Designing a minibinder against a UPF0033 domain protein

The surface that the binder covers is formed by two helical stretches and the loops leading into them, where nonpolar side chains lie among polar and positively charged ones. It belongs to a UPF0033 domain-containing protein from Bacillota, and the binder is a minibinder of 91 residues.

Target sequence: MKELDVRGLSCPEPVLMVREAVEAGEKECRILISEPHTKNNVEQLVKRMHLKWTTEETADGFVITTHA

Starting binder sequence: GPKIIRIDLRENKPAAYELMSKVLFEMLENPDLRRLLRYIVPTSDGVTYIDTSGLSKSDIRKIYEVFISIAREIKGLDPSIVEREFLKALN

All structures here are computed, and so is every verdict on whether a change strengthens, weakens or preserves binding; nothing is measured.

At the start, the binder's first helix lays Leu24, Phe25 and Leu28 against the target's helices, while its Glu29 forms a salt bridge with target Arg19. Binder Leu37, in the second helix, rests on target Pro12. Further along, binder Pro42 meets target Cys11 and His37, and binder Ser44 hydrogen-bonds to target Glu35 and His37. Each design is made from the best design so far, and a substitution is carried forward only if it improves predicted binding.

1. V41K replaces a valine in the binder's second strand that has no lasting contact with the target. When it is applied, contact with the target is predicted to strengthen, and this becomes the best design so far. Lys41 only grazes target Cys11 and Glu13. Elsewhere, binder Ser21 gains a hydrogen bond to target Asn41, binder Phe25 also reaches that asparagine, and binder Leu28 shifts from target Leu16 to Arg19. The gain may owe as much to this resettling of the first helix as to the lysine's longer reach.

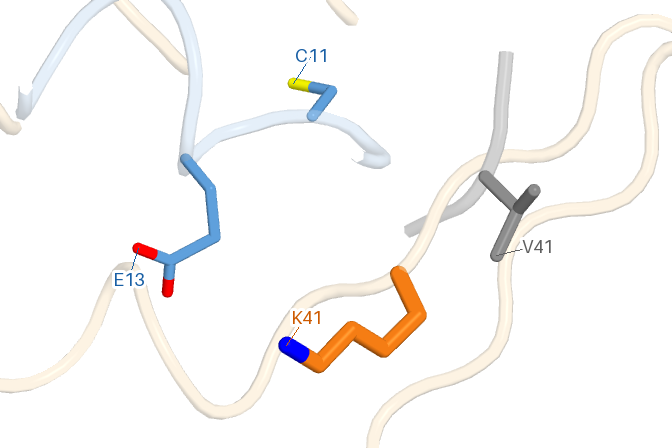
V41K near target Cys11 and Glu13, with the old side chain in gray, the new one in orange and the target's residues in blue. In every panel, a dashed line is a polar contact in that particular model; the text counts only contacts that most of the models share.

2. F25H changes the first-helix phenylalanine that lies against target Asn41, Gln44, Leu45 and Arg48. When it is introduced into the best design so far, predicted binding declines. His25 keeps those neighbours and adds a hydrogen bond to the backbone of target Asn41, while binder Leu24 and Leu28 gain contacts too. A smaller, more polar ring probably suits Leu45 and the nearby hydrocarbon stems less well, and the additions do not compensate.

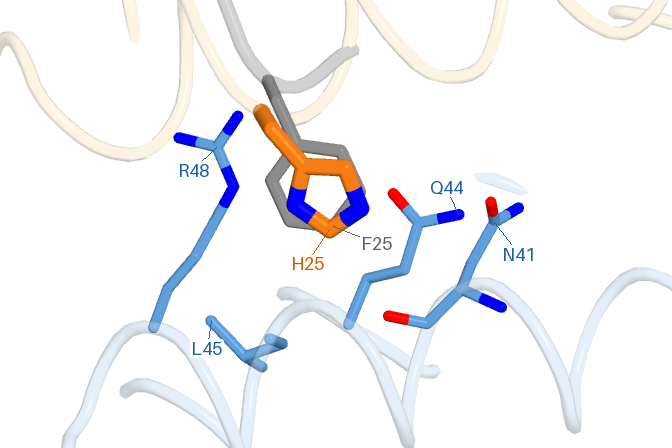
F25H with target Asn41, Gln44, Leu45 and Arg48.

3. F25Y adds a hydroxyl to the same ring, which sits among target Asn41, Gln44, Leu45 and Arg48. Carrying it, the modelled complex appears less stable than that of the best design so far. Tyr25 retains only Arg48. Binder Ser21 loses its hydrogen bond to target Asn41 and meets Gln44, while binder Tyr17 engages target Asn40. The hydroxyl seems hard to accommodate, so the helix may have to sit differently.

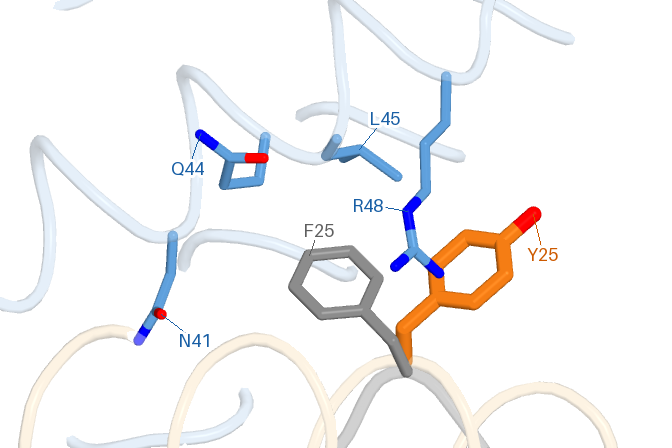
F25Y with target Asn41, Gln44, Leu45 and Arg48.

4. I74V shortens a binder loop residue that makes no consistent contact with the target. When introduced into this binder, it has essentially no effect on predicted binding, and Ile74 stays. The valine is also out of contact, which probably explains why the missing methyl group matters so little.

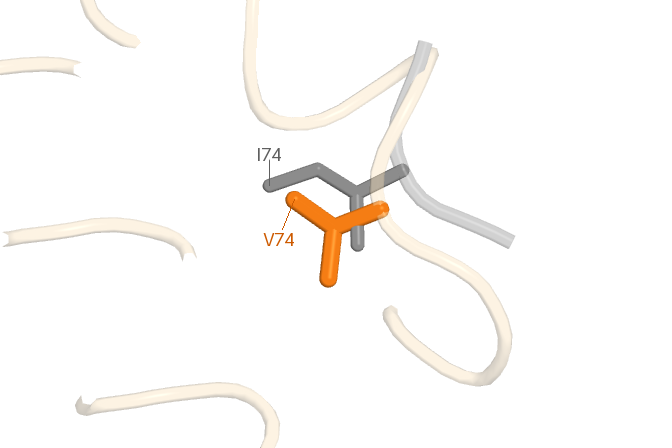
I74V, with no target residue close enough to be drawn.

5. L37V shortens the second-helix leucine that rests on target Pro12. With this substitution applied, contact with the target is expected to weaken. Val37 still touches Pro12, but target Arg19 now lies against binder Arg34 and no longer against binder Leu28. Valine has less reach than leucine and is less comfortable in a helix, so it may preserve the contact with a poorer fit.

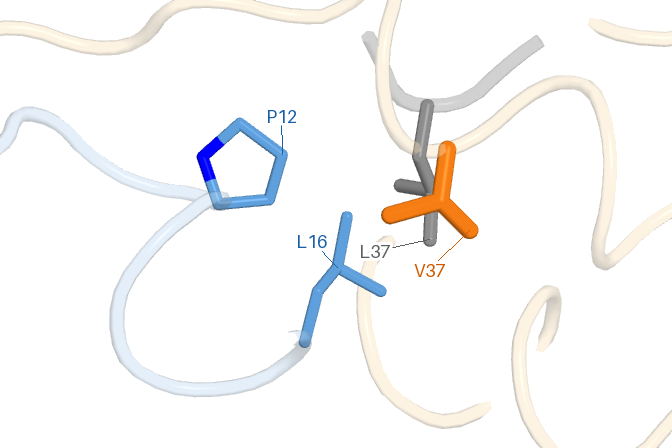
L37V beside target Pro12 and Leu16.

6. L37F puts an aromatic ring in place of the same leucine on target Pro12. When it enters the best design so far, predicted binding declines sharply. The binder cannot be placed reliably on the target, so there are no new contacts to read. One possibility is that the rigid ring is too bulky for the space leucine fills.

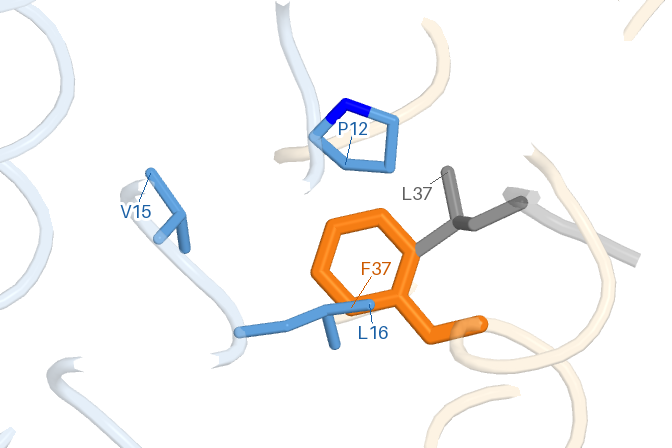
L37F with target Pro12, Val15 and Leu16.

7. F25R exchanges the binder ring that touches target Asn41, Gln44, Leu45 and Arg48 for a flexible, positively charged chain. Carrying it, the complex is predicted to be far less stable than that of the best design so far. No dependable arrangement of the two proteins emerges. Plausibly, losing the nonpolar ring and bringing a like charge toward target Arg48 are both costly.

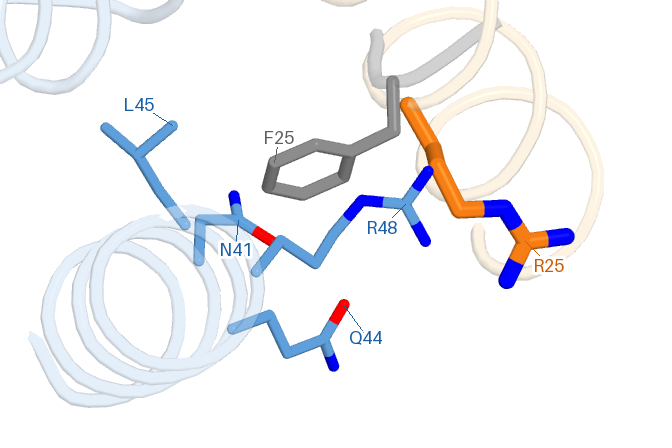
F25R with target Asn41, Gln44, Leu45 and Arg48.

8. P42A replaces the proline in the binder's second strand that leans on target Cys11. Introduced into this binder, it greatly improves predicted binding, and V41K/P42A becomes the best design so far. Ala42 forms a backbone-to-backbone hydrogen bond with Cys11. Binder Met20 now touches that cysteine too, and binder Lys41 settles against target Ser10. Proline has no amide hydrogen to donate and restricts the chain's shape, so removing it likely lets the strand pair with the target's loop.

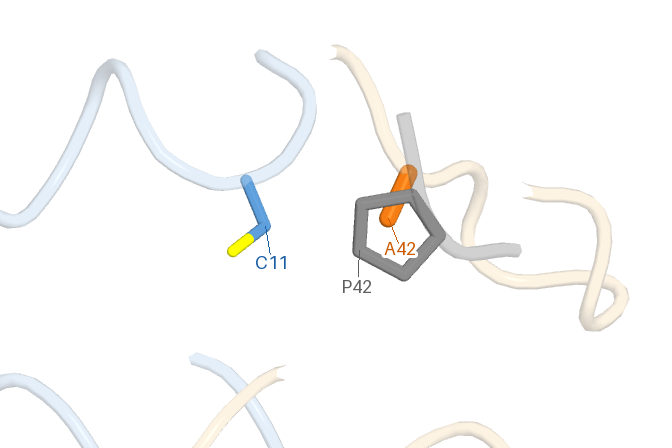
P42A beside target Cys11.

9. L24F enlarges the first-helix leucine that contacts target Val15. When it is applied, the computed hold on the target weakens greatly. Phe24 spreads across target Pro12, Val15 and Leu16, while binder Leu37 loses its contact with Pro12. The ring appears to crowd out its neighbour, a reminder that touching more of the target need not mean fitting it better.

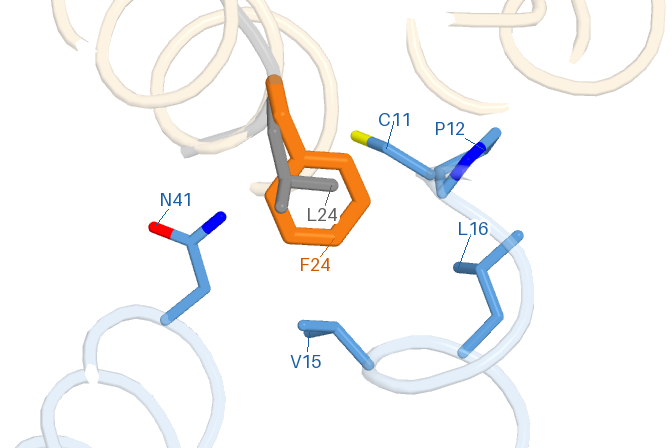
L24F with target Cys11, Pro12, Val15, Leu16 and Asn41.

10. R34G removes a second-helix arginine that lies against target Arg19, positive charge beside positive charge. When it is introduced into the best design so far, predicted binding holds steady, and Arg34 is retained. Gly34 has no lasting target contact. Relief from repulsion may be offset by lost packing and glycine's poor fit to helices, or the position may simply matter little.

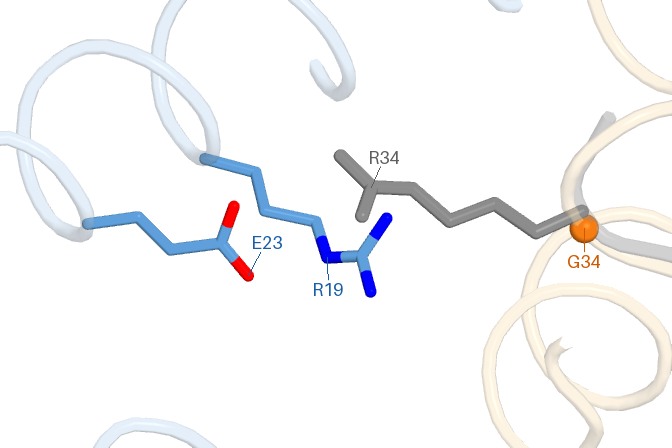
R34G with target Arg19 and Glu23.

11. L28F changes the first-helix leucine that sits against target Arg19. With this substitution, the modelled complex appears much less stable than that of the best design so far. Phe28 keeps Arg19 and reaches target Leu45, but binder Leu37 comes away from target Pro12. The same loss accompanies L24F, suggesting that extra bulk on the first helix unseats the second.

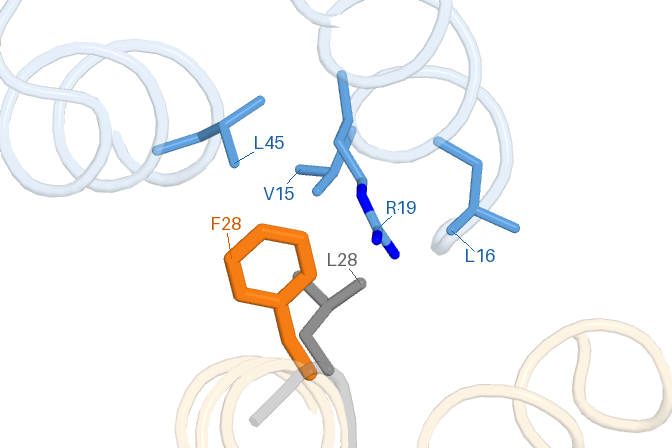
L28F with target Val15, Leu16, Arg19 and Leu45.

12. L37F returns, now in the binder carrying Ala42, where Leu37 touches both Pro12 and Leu16 of the target. Introduced here, it impairs predicted binding. Phe37 meets the same residues, so the contacts alone do not explain the loss, though a poorer match in shape could. The penalty is smaller than in design 6, perhaps because the backbone hydrogen bond helps hold the binder in place.

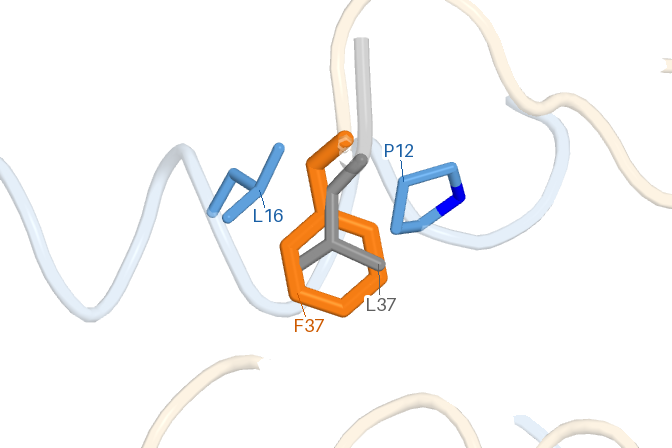
L37F beside target Pro12 and Leu16.

13. K41M swaps the binder's strand lysine, which rests against target Ser10, for an uncharged chain of similar length. When it is applied, contact with the target is expected to persist about unchanged, so Lys41 stays. Met41 also rests against Ser10, suggesting that the positive charge contributes little in this design.

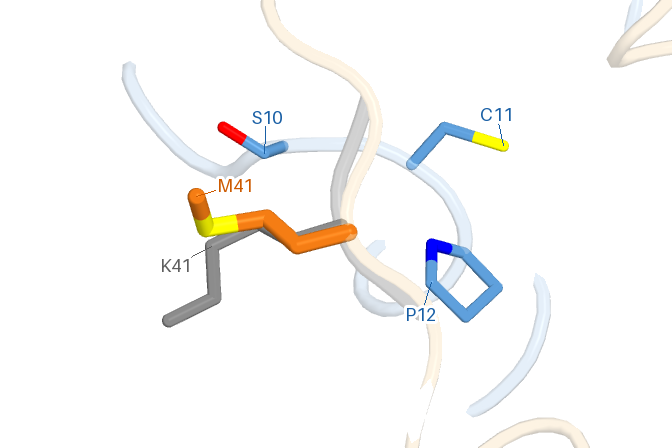
K41M with target Ser10, Cys11 and Pro12.

14. F25W places a double ring where the binder's phenylalanine meets target Asn41, Gln44, Leu45 and Arg48. When it is brought into the best design so far, predicted binding falls steeply. Trp25 keeps all these partners, reaches target Val15 and hydrogen-bonds to Gln44, so the contacts do not account for the result. Together with histidine, tyrosine and arginine, it suggests a site closely matched to phenylalanine's size and nonpolar character.

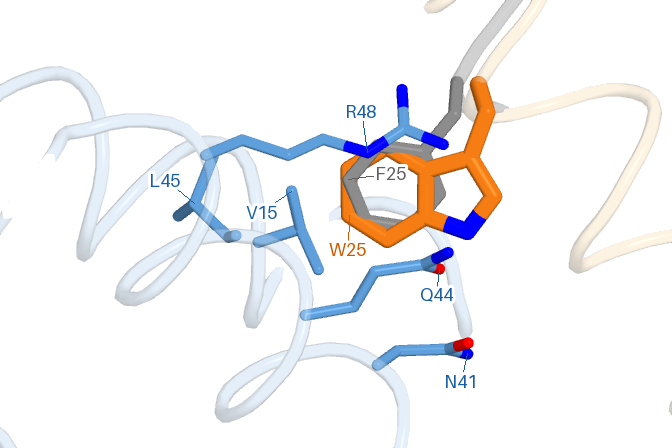
F25W with target Val15, Asn41, Gln44, Leu45 and Arg48.

15. L28A cuts the binder leucine beside target Arg19 back to a methyl group. Carrying it, the computed complex appears less stable than that of the best design so far. Ala28 scarcely reaches Arg19, although binder Phe25 gains a contact with target Val15. Since phenylalanine also fares worse at position 28, leucine probably offers enough bulk to reach the target without disturbing its neighbours.

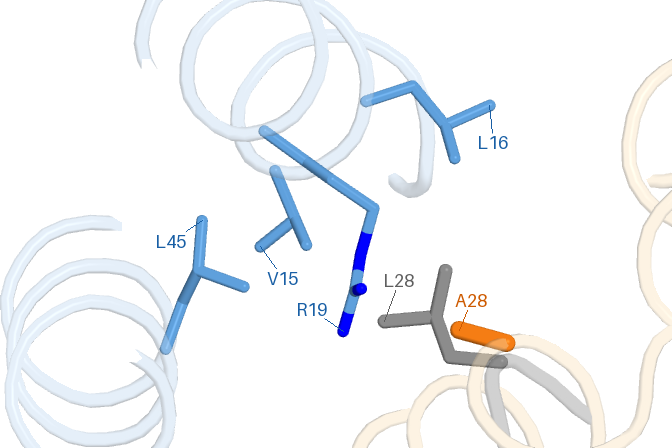
L28A with target Val15, Leu16, Arg19 and Leu45.

16. K41L replaces the binder lysine next to target Ser10 with a branched nonpolar residue. Introduced into this binder, it makes no appreciable difference to predicted binding and is not carried forward. Leu41 keeps the Ser10 contact. Lysine, methionine and leucine all extend further than the original valine, so reach may count for more than charge, although valine is not tested alongside Ala42.

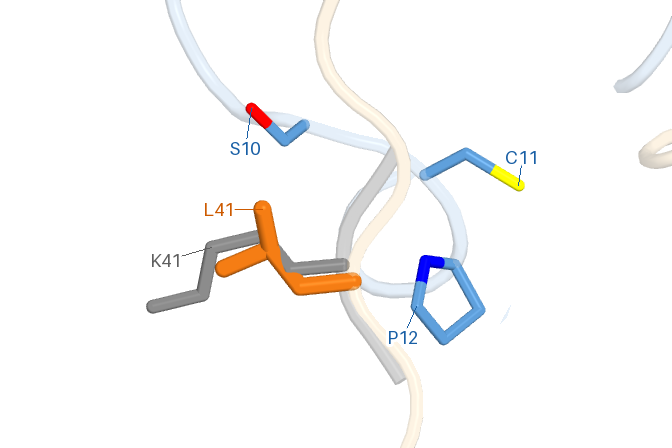
K41L with target Ser10, Cys11 and Pro12.

The best design overall is design 8, V41K/P42A. Its interface is modelled with confidence, and it is predicted to bind far better than the starting binder.

Final binder sequence: GPKIIRIDLRENKPAAYELMSKVLFEMLENPDLRRLLRYIKATSDGVTYIDTSGLSKSDIRKIYEVFISIAREIKGLDPSIVEREFLKALN

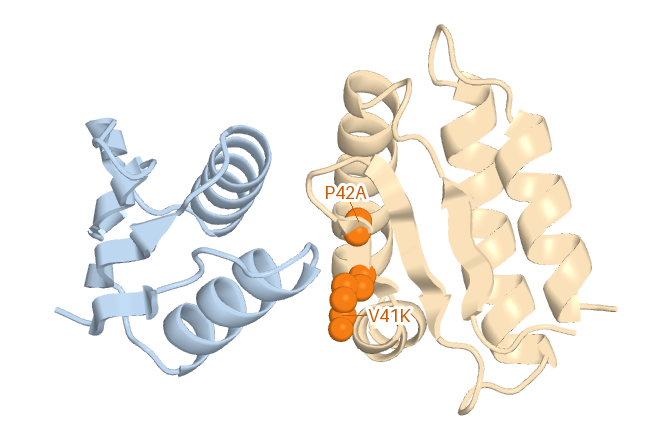
The whole final complex, with the target in pale blue, the binder in pale orange and the side chains changed by V41K/P42A as orange spheres.

For this target, the predictions favor a closely fitted nonpolar face on the binder: Phe25 against target Asn41, Gln44, Leu45 and Arg48, Leu24 on target Val15, Leu28 on target Arg19, and Leu37 on target Pro12 and Leu16. Around it, binder Ser21 hydrogen-bonds to target Asn41 and binder Glu29 now forms its salt bridge with target Arg48, though neither is tested by substitution. On the binder's strand, the predictions favor a residue such as alanine at position 42, whose backbone can pair with target Cys11, and a fairly long side chain at position 41, charged or not. Binder positions 34 and 74 tolerate the substitutions tried. The predictions argue against proline at 42, aromatic rings at 24, 28 or 37, shorter side chains at 28 or 37, and anything larger or more polar than phenylalanine at 25.